Interviewer: A phenylalanine on a helix of the target, a Sigma-70 family RNA polymerase sigma factor from Flavobacteriaceae, lies against two helices of a 63-residue minibinder.

The target sequence is: MNQKPHADHIYIEALLKNDSRVLSQLYEKFSHKIVTYVRNNNGNADDAQDIIQETLVTIYHQAKEKNFVLTCPFDAYFYLLCKRRWLNELKKRGTNRVTILEDEASIKDEHEQQVEETEIFEQQNQLFESKFKELGAKCQELLKATFKIKSMEEVAEFLGVTYGYARKKKSQCMGKLTQLVKDSNEFQQLKRY

The starting binder is: MEELEREIRELLEQIAELAPEDERRFFNIWSNIRIFGEEPDEERYRRLIRFMRRRLEYLRRSQ

Co-folded model of the target and the binder:
């Protein structure tokens, strides 16, 4: 059964035409996520650039052979391929885990477990940050101060407010943030970890 | 649990010296562990510590 192309298939068409404007927009839009992923998993920005370039070449060849129809958002597909390519690179760099006992065949590779843990932590960070940005400016300012300053007395002094106000406002702001996180669709998936 | 939290704070301080932009990121992750569990889970803290140690090692090699 042939699936209908996703609206993002236009990026595949741009890749086939070597349209540098669209390719530059793709890089700008999506590279930050890949760079973050690679840096969190024993790589650097140059590694991430190599992974991005190699993955684009892979997608180009898939599209050129005419077997490929994009049926999901491009960023999800691109990120998946970059992640898999980086995982393979990590296996090349440092694993001697070539021996697998049959009764342990379902045990994941150490590098795969590290990558999965990193992905969960980054998703938790993104969820928290997304909901933090939905808070009002006063809550954002207060909570930022509490990130850097250990004592609520010092937080209050820094912000020019009373200690009692700072304590009460922090409780209110954290309560709002917690509820926003718990009400999100992402929370149930991340709760397992 | 106090020991694990102290280790996280020590790691965060060391990471922030080398990469100040990471301070907020790890604070967010640590805050999520408290939100996601009814009470702190030792295994979740140990996973975070392993992640922070890998990040710190990477940052030190990049100096």
């Amino acid at each position: 059964m042939n699936q209908k192309p996703h609206a993002d298939h236009i990026y595949i068409e741009a890749l086939l035409k070597n349209d540098s404007r669209v390719l530059s927009q793709l890089y700008e839009k999506f590279s930050h996520k890949i760079v973050t992923y690679v840096r969190n998993n024993n790589g650097n920005a140059d590694d991430a650039q190599d992974i991005i370039q190699e993955t684009l070449v892979t997608i180009y060849h898939q599209a050129k052979e005419k077997n490929f129809v994009l049926t999901c958002p491009f960023d999800a597909y691109f990120y998946l391929l970059c992640k898999r390519r980086w995982l393979n690179e990590l296996k090349k760099r440092g694993t001697n885990r070539v021996t697998i006992l049959e009764d342990e065949a379902s045990i994941k590779d150490e590098h795969e477990q590290q990558v999965e843990e990193t992905e969960i932590f980054e998703q938790q960070n993104q969820l928290f940050e997304s909901k933090f940005k939905e808070l009002g400016a006063k809550c954002q300012e207060l909570l930022k101060a509490t990130f850097k300053i250990k004592s609520m007395e010092e937080v209050a002094e820094f912000l020019g407010v009373t200690y009692g106000y700072a304590r009460k406002k922090k409780s209110q702001c954290m309560g709002k943030l917690t509820q926003l996180v718990k009400d999100s669709n992402e929370f149930q998936q991340l709760k397992r970890y | 649990m106090e020991e694990l939290e102290r280790e996280i704070r020590e790691l965060l301080e060391q990471i922030a010296e080398l990469a100040p932009e990471d301070e907020r990121r790890f604070f967010n992750i640590w805050s999520n562990i408290r939100i996601f569990g009814e009470e702190p889970d030792e295994e979740r803290y140990r996973r975070l510590i392993r992640f922070m140690r890998r990040r710190l090692e990477y940052l030190r090699r990049s100096q």

What surrounds that phenylalanine?

Designer: It is the target's Phe121, which shares its helix with Phe128 and the acidic Glu117, Glu122 and Glu129. The binder's second and third helices cover them. Every structure and binding outcome here is computed, not measured.

Interviewer: Does binding rise with proline in place of the binder's Arg24 and valine in place of Phe51?

Designer: No, it is predicted to fall, and no reliable complex emerges. Arg24 pairs with the target's Glu129, while the binder's Phe51 rests on the target's Thr118 and Phe121. Proline removes a charge and may disturb the second helix, and valine has less reach.

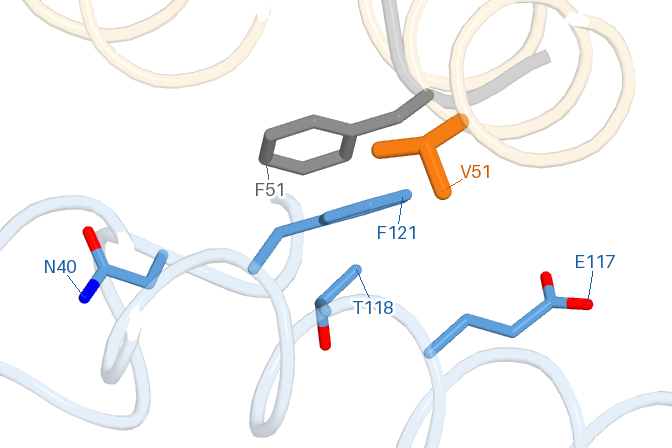
Valine (orange) in place of the binder's Phe51 (gray), with target residues Glu117, Thr118 and Phe121 (blue). Each close-up shows one of several predicted models, with close polar atoms joined by dashes; the text counts only contacts that most of the models share.

Interviewer: Is complex formation favored by tryptophan in place of Ile29 and leucine in place of Arg44?

Designer: It is disfavored in the prediction, which leaves the binder's position uncertain. Tryptophan may crowd the target's Phe121 and Asn125, where isoleucine fits. Leucine cannot reproduce arginine's hydrogen bonds to the target's backbone at Lys191 and Tyr193.

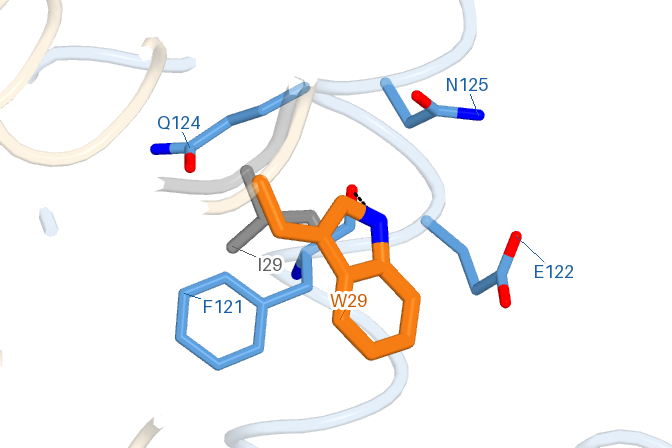
Tryptophan in place of Ile29, with the target's Phe121 and Asn125.

Interviewer: Does the binder bind better with tryptophan in place of Phe27 and phenylalanine in place of Arg47?

Designer: No, predicted binding is worse, with no dependable placement. The original side chains meet the target's Phe147 and its Glu117 and Phe121, respectively. Extra bulk, or losing a positive charge beside glutamate, could be responsible.

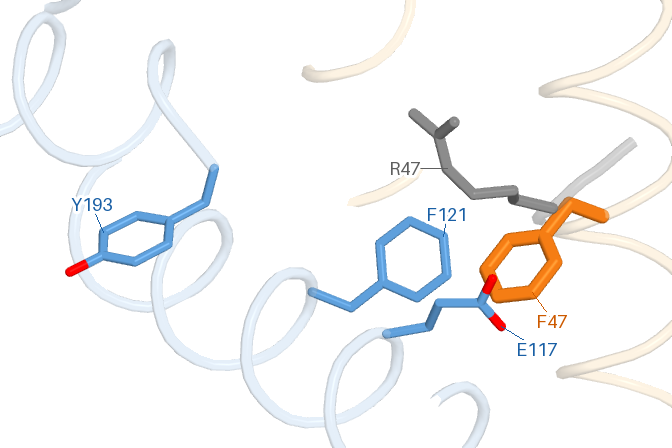
Phenylalanine in place of Arg47, with the target's Glu117 and Phe121.

Interviewer: Do valine in place of Ile29 and glutamine in place of Asn32 tend to improve or spoil binding?

Designer: They are expected to spoil it, and the new contacts are unclear. Valine offers the target's Phe121 less surface. Glutamine, longer than asparagine, may miss the hydrogen bond to the target's Gln124 backbone.

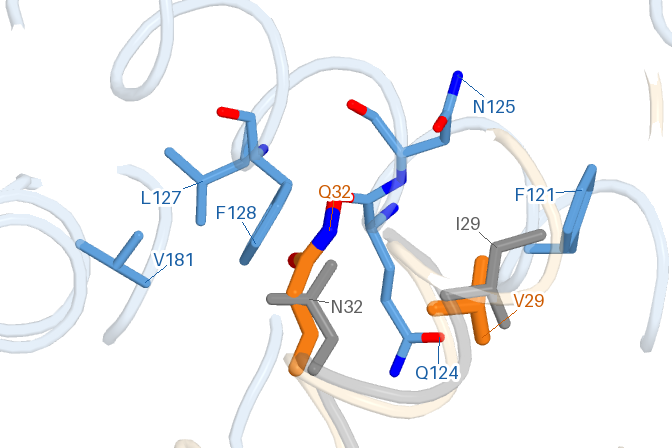
Glutamine in place of Asn32 and valine in place of Ile29, with the target's Phe121, Gln124 and Phe128.

Interviewer: Does binding rise with phenylalanine in place of Arg25 and methionine in place of Phe27?

Designer: No, modelled binding falls, without a settled arrangement. Phenylalanine cannot supply arginine's salt bridge to the target's Glu122 or hydrogen bond to its Asn40. Methionine's effect beside the target's Phe147 cannot be separated from that loss.

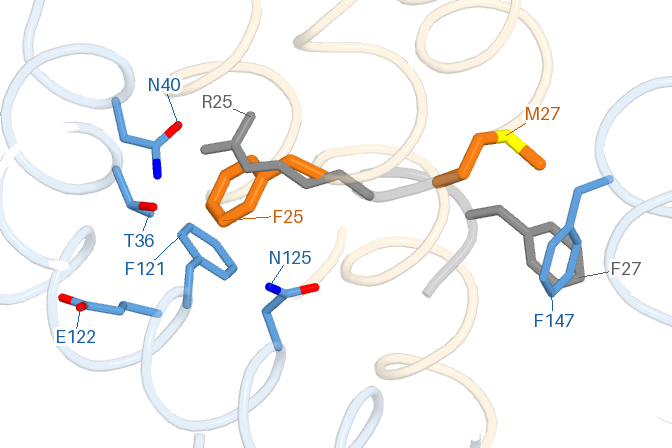
Phenylalanine in place of Arg25 and methionine in place of Phe27, with the target's Asn40, Glu122 and Phe147.

Interviewer: Is the complex favored by glutamine in place of Asn32 and isoleucine in place of Leu48?

Designer: It is predicted to be disfavored, and its geometry is doubtful. Asparagine's hydrogen bond is again at risk. Leucine lies against the target's Phe121, where isoleucine, branching nearer the backbone, may fit differently.

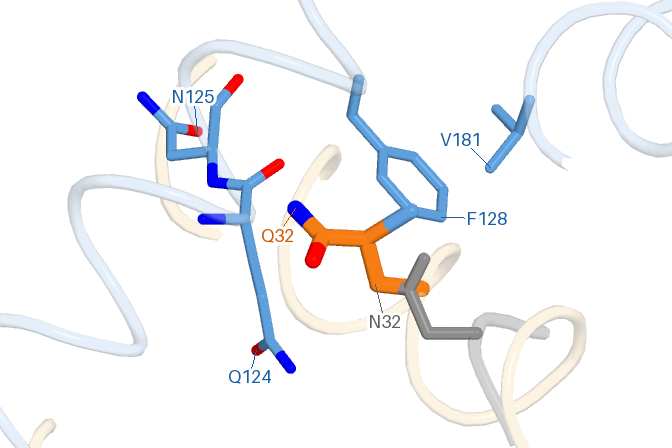
Glutamine in place of Asn32, with the target's Gln124 and Phe128.

Interviewer: Is binding better with alanine in place of Arg24 and glutamine in place of Asn32?

Designer: No, it is computed to be worse, with no trustworthy fit. Alanine cannot pair with the target's Glu129 and offers its Phe132 little surface. The recurring glutamine is also suspect, but has not appeared alone.

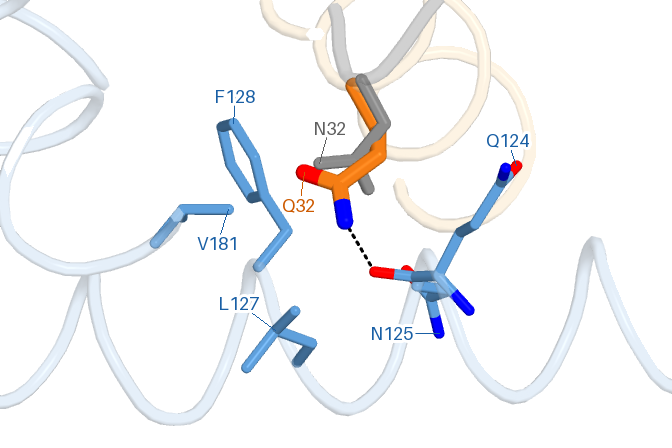
Glutamine in place of Asn32, with the target's Gln124, Leu127 and Phe128.

Interviewer: Do phenylalanine in place of Arg44 and glutamine in place of Arg54 improve or spoil binding?

Designer: They spoil predicted binding and leave the interface unresolved. These third-helix arginines respectively hydrogen-bond to the target's C-terminal backbone and touch its Gln114. Losing those bonds, or positive charge near an acidic helix, may matter.

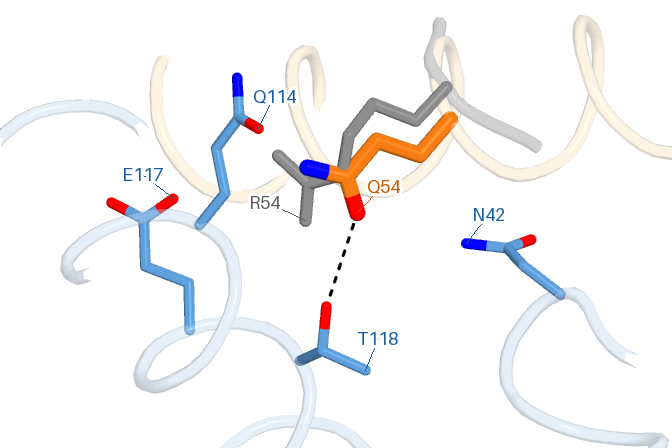
Glutamine in place of Arg54, with the target's Gln114 and Glu117.

Interviewer: Does binding rise with alanine in place of Asn28 and isoleucine in place of Leu48?

Designer: No, it is expected to fall, and the binder finds no convincing seat. Asparagine hydrogen-bonds to the target's Asn125 and Glu129, which alanine's side chain cannot do. Isoleucine beside the target's Phe121 may contribute too.

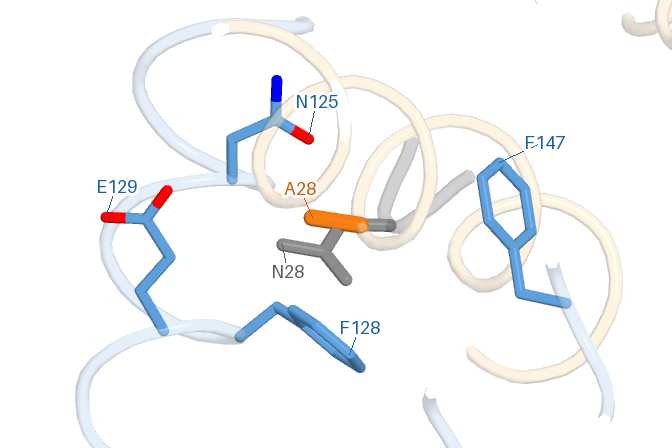
Alanine in place of Asn28, with the target's Asn125, Phe128 and Glu129.

Interviewer: Is complex formation favored or disfavored by tyrosine in place of Phe27 and leucine in place of Arg54?

Designer: Neither; the prediction is about the same. Tyrosine keeps the contact with the target's Phe147, while leucine only grazes its Gln114. The binder shifts, and its Arg47 gains a salt bridge to the target's Glu117, perhaps compensating. The starting binder remains the working design.

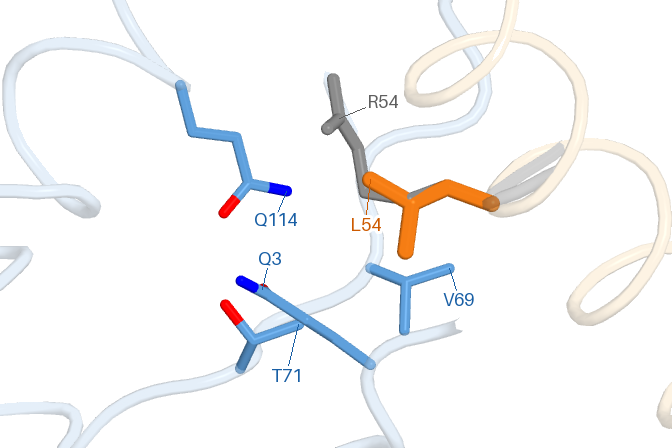
Leucine in place of Arg54, with the old binder laid onto the new pose and the target's Val69, Thr71 and Gln114.

Interviewer: Does it bind better with phenylalanine in place of Arg25 and aspartate in place of Phe36?

Designer: No, worse by prediction, and the docking is ambiguous. Arginine's pairing with the target's Glu122 is again removed. The binder's Phe36 lies against the target's Phe187 and Leu190, oily neighbors that probably suit a charge poorly.

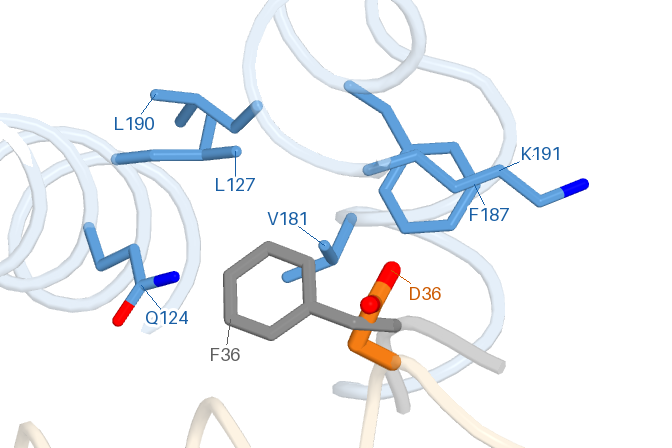
Aspartate in place of Phe36, with the target's Phe187 and Leu190.

Interviewer: Do aspartate in place of Ile35 and serine in place of Phe51 help or harm binding?

Designer: They harm modelled binding, with no credible bound structure. Isoleucine meets the target's Phe128, Thr178 and Lys182, and phenylalanine covers its Phe121. Small polar replacements probably sacrifice packing from both helices.

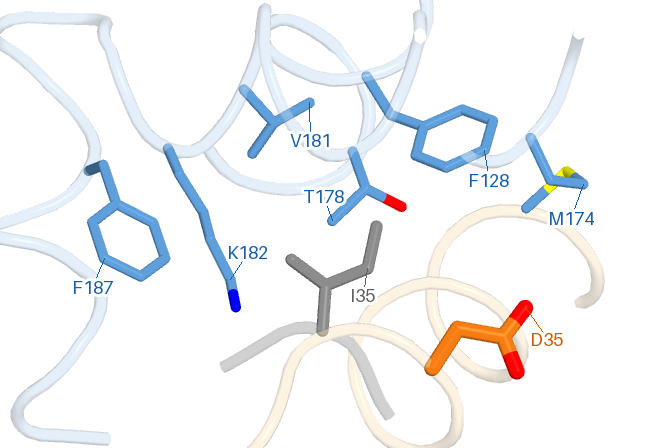
Aspartate in place of Ile35, laid onto the earlier design's pose, with the target's Phe128, Thr178 and Lys182.

Interviewer: Does binding rise with isoleucine in place of Phe27 and aspartate in place of Asn28?

Designer: No, computed binding falls, and the new contacts cannot be trusted. Asparagine donates a hydrogen bond to the target's Glu129, which aspartate would likely repel. Isoleucine also changes the shape facing the target's Phe147.

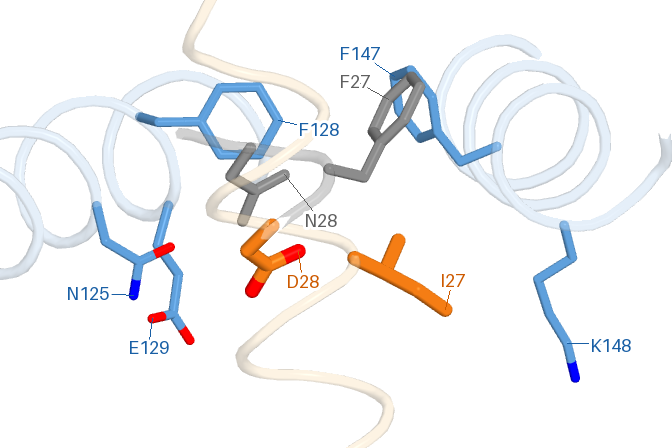
Aspartate in place of Asn28 and isoleucine in place of Phe27, with the target's Glu129 and Phe147.

Interviewer: Is the complex favored by tyrosine in place of Asn32 and histidine in place of Phe51?

Designer: It is strongly favored in the prediction, and this becomes the working design. Tyrosine gives up asparagine's hydrogen bond but still touches the target's Gln124 and Phe128, and reaches its Phe187 and Leu190. Histidine keeps a ring against the target's Phe121 while adding hydrogen bonds to its Glu117 and Thr118, which seems to suit this partly polar patch.

The binder shifts, and its Ile35 leaves the target's Phe128, Thr178 and Lys182. Either substitution, or both, could explain the gain.

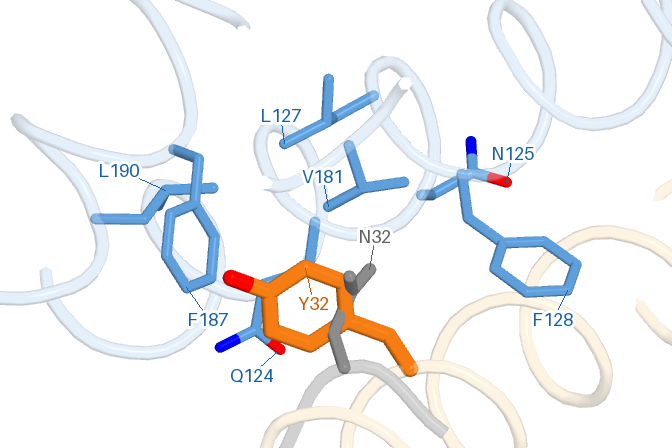
Tyrosine in place of Asn32, with the target's Gln124, Phe128, Phe187 and Leu190.

Interviewer: Does that design bind better with methionine in place of Phe27 and glutamine in place of Ser31?

Designer: Yes, predicted binding is better, and both join the working design. Methionine keeps contact with the target's Phe147 but loses its Lys148. Glutamine, like serine, touches the target's Phe128 and Phe147, and the binder's Arg9 replaces its Arg34 in hydrogen-bonding to that Phe147 backbone.

These contacts do not clearly explain the gain. Methionine also appears in an earlier, poorer design, so its context probably matters.

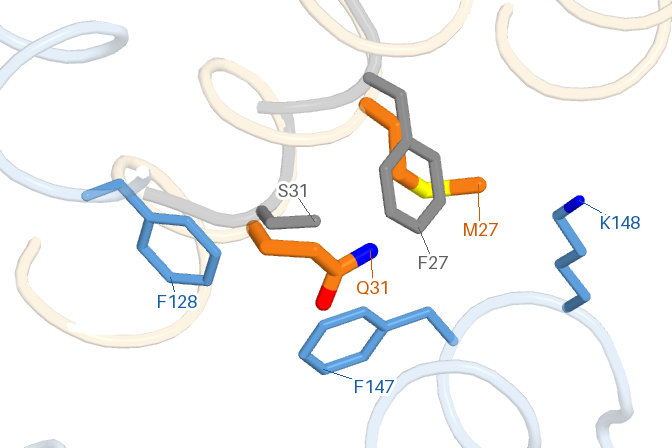
Glutamine in place of Ser31 and methionine in place of Phe27, with the target's Phe128, Phe147 and Lys148.

Interviewer: Do glutamine in place of Phe36 and tryptophan in place of Tyr58 improve or spoil binding?

Designer: They seem to do neither in the prediction, so they are not kept. The phenylalanine now meets the target's Phe128, Thr178, Val181, Lys182 and Phe187. Glutamine retains only Phe187 among these, but hydrogen-bonds to the target's Lys191 backbone. Tryptophan rests against the target's Asn42 and Gly43, where tyrosine merely brushes the glycine. Gains and losses may cancel.

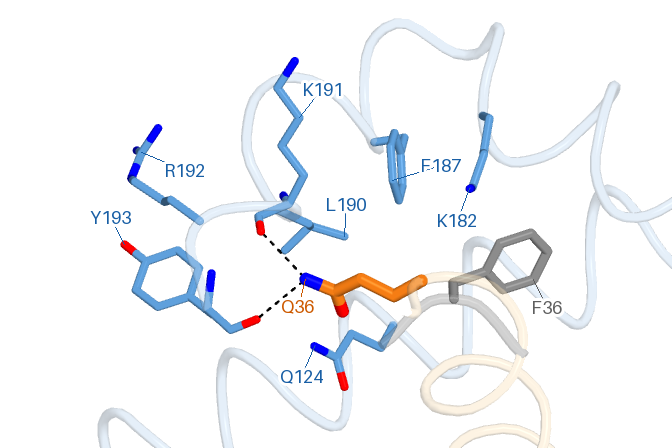
Glutamine in place of Phe36, with the target's Lys182, Phe187 and Lys191.

Interviewer: Which design is best overall?

Designer: The binder carrying Met27, Gln31, Tyr32 and His51, which is predicted to bind far better than the start.

Its sequence is: MEELEREIRELLEQIAELAPEDERRFMNIWQYIRIFGEEPDEERYRRLIRHMRRRLEYLRRSQ

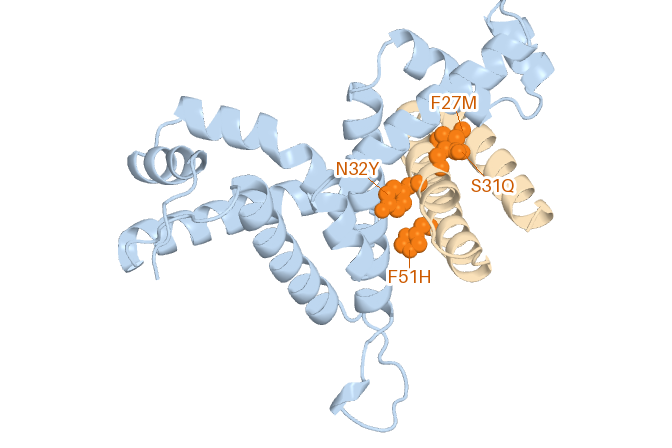
The final complex, with the target pale blue, the binder pale orange and side chains that differ from the start as orange spheres.

Interviewer: What does this target want from a binder?

Designer: The predictions favor covering its phenylalanines while pairing with the polar groups around them. The largest gain combines a large aromatic at binder position 32, reaching the target's Phe187, with a hydrogen-bonding ring at 51, beside its Glu117, Thr118 and Phe121. Flexible methionine and glutamine at binder positions 27 and 31 together suit the target's Phe147.

They also favor keeping the binder's hydrophobic Ile29, Ile35 and Leu48, its hydrogen-bonding Asn28, and its arginines at 24, 25, 47 and 50 opposite the target's glutamates. Binder positions 36, 54 and 58 appear to tolerate some change. Designs with aspartate at 28, 35 or 36, glutamine at 32, small side chains at 51 or hydrophobic replacements for Arg44 are predicted to bind worse, although paired substitutions leave each individual preference an inference.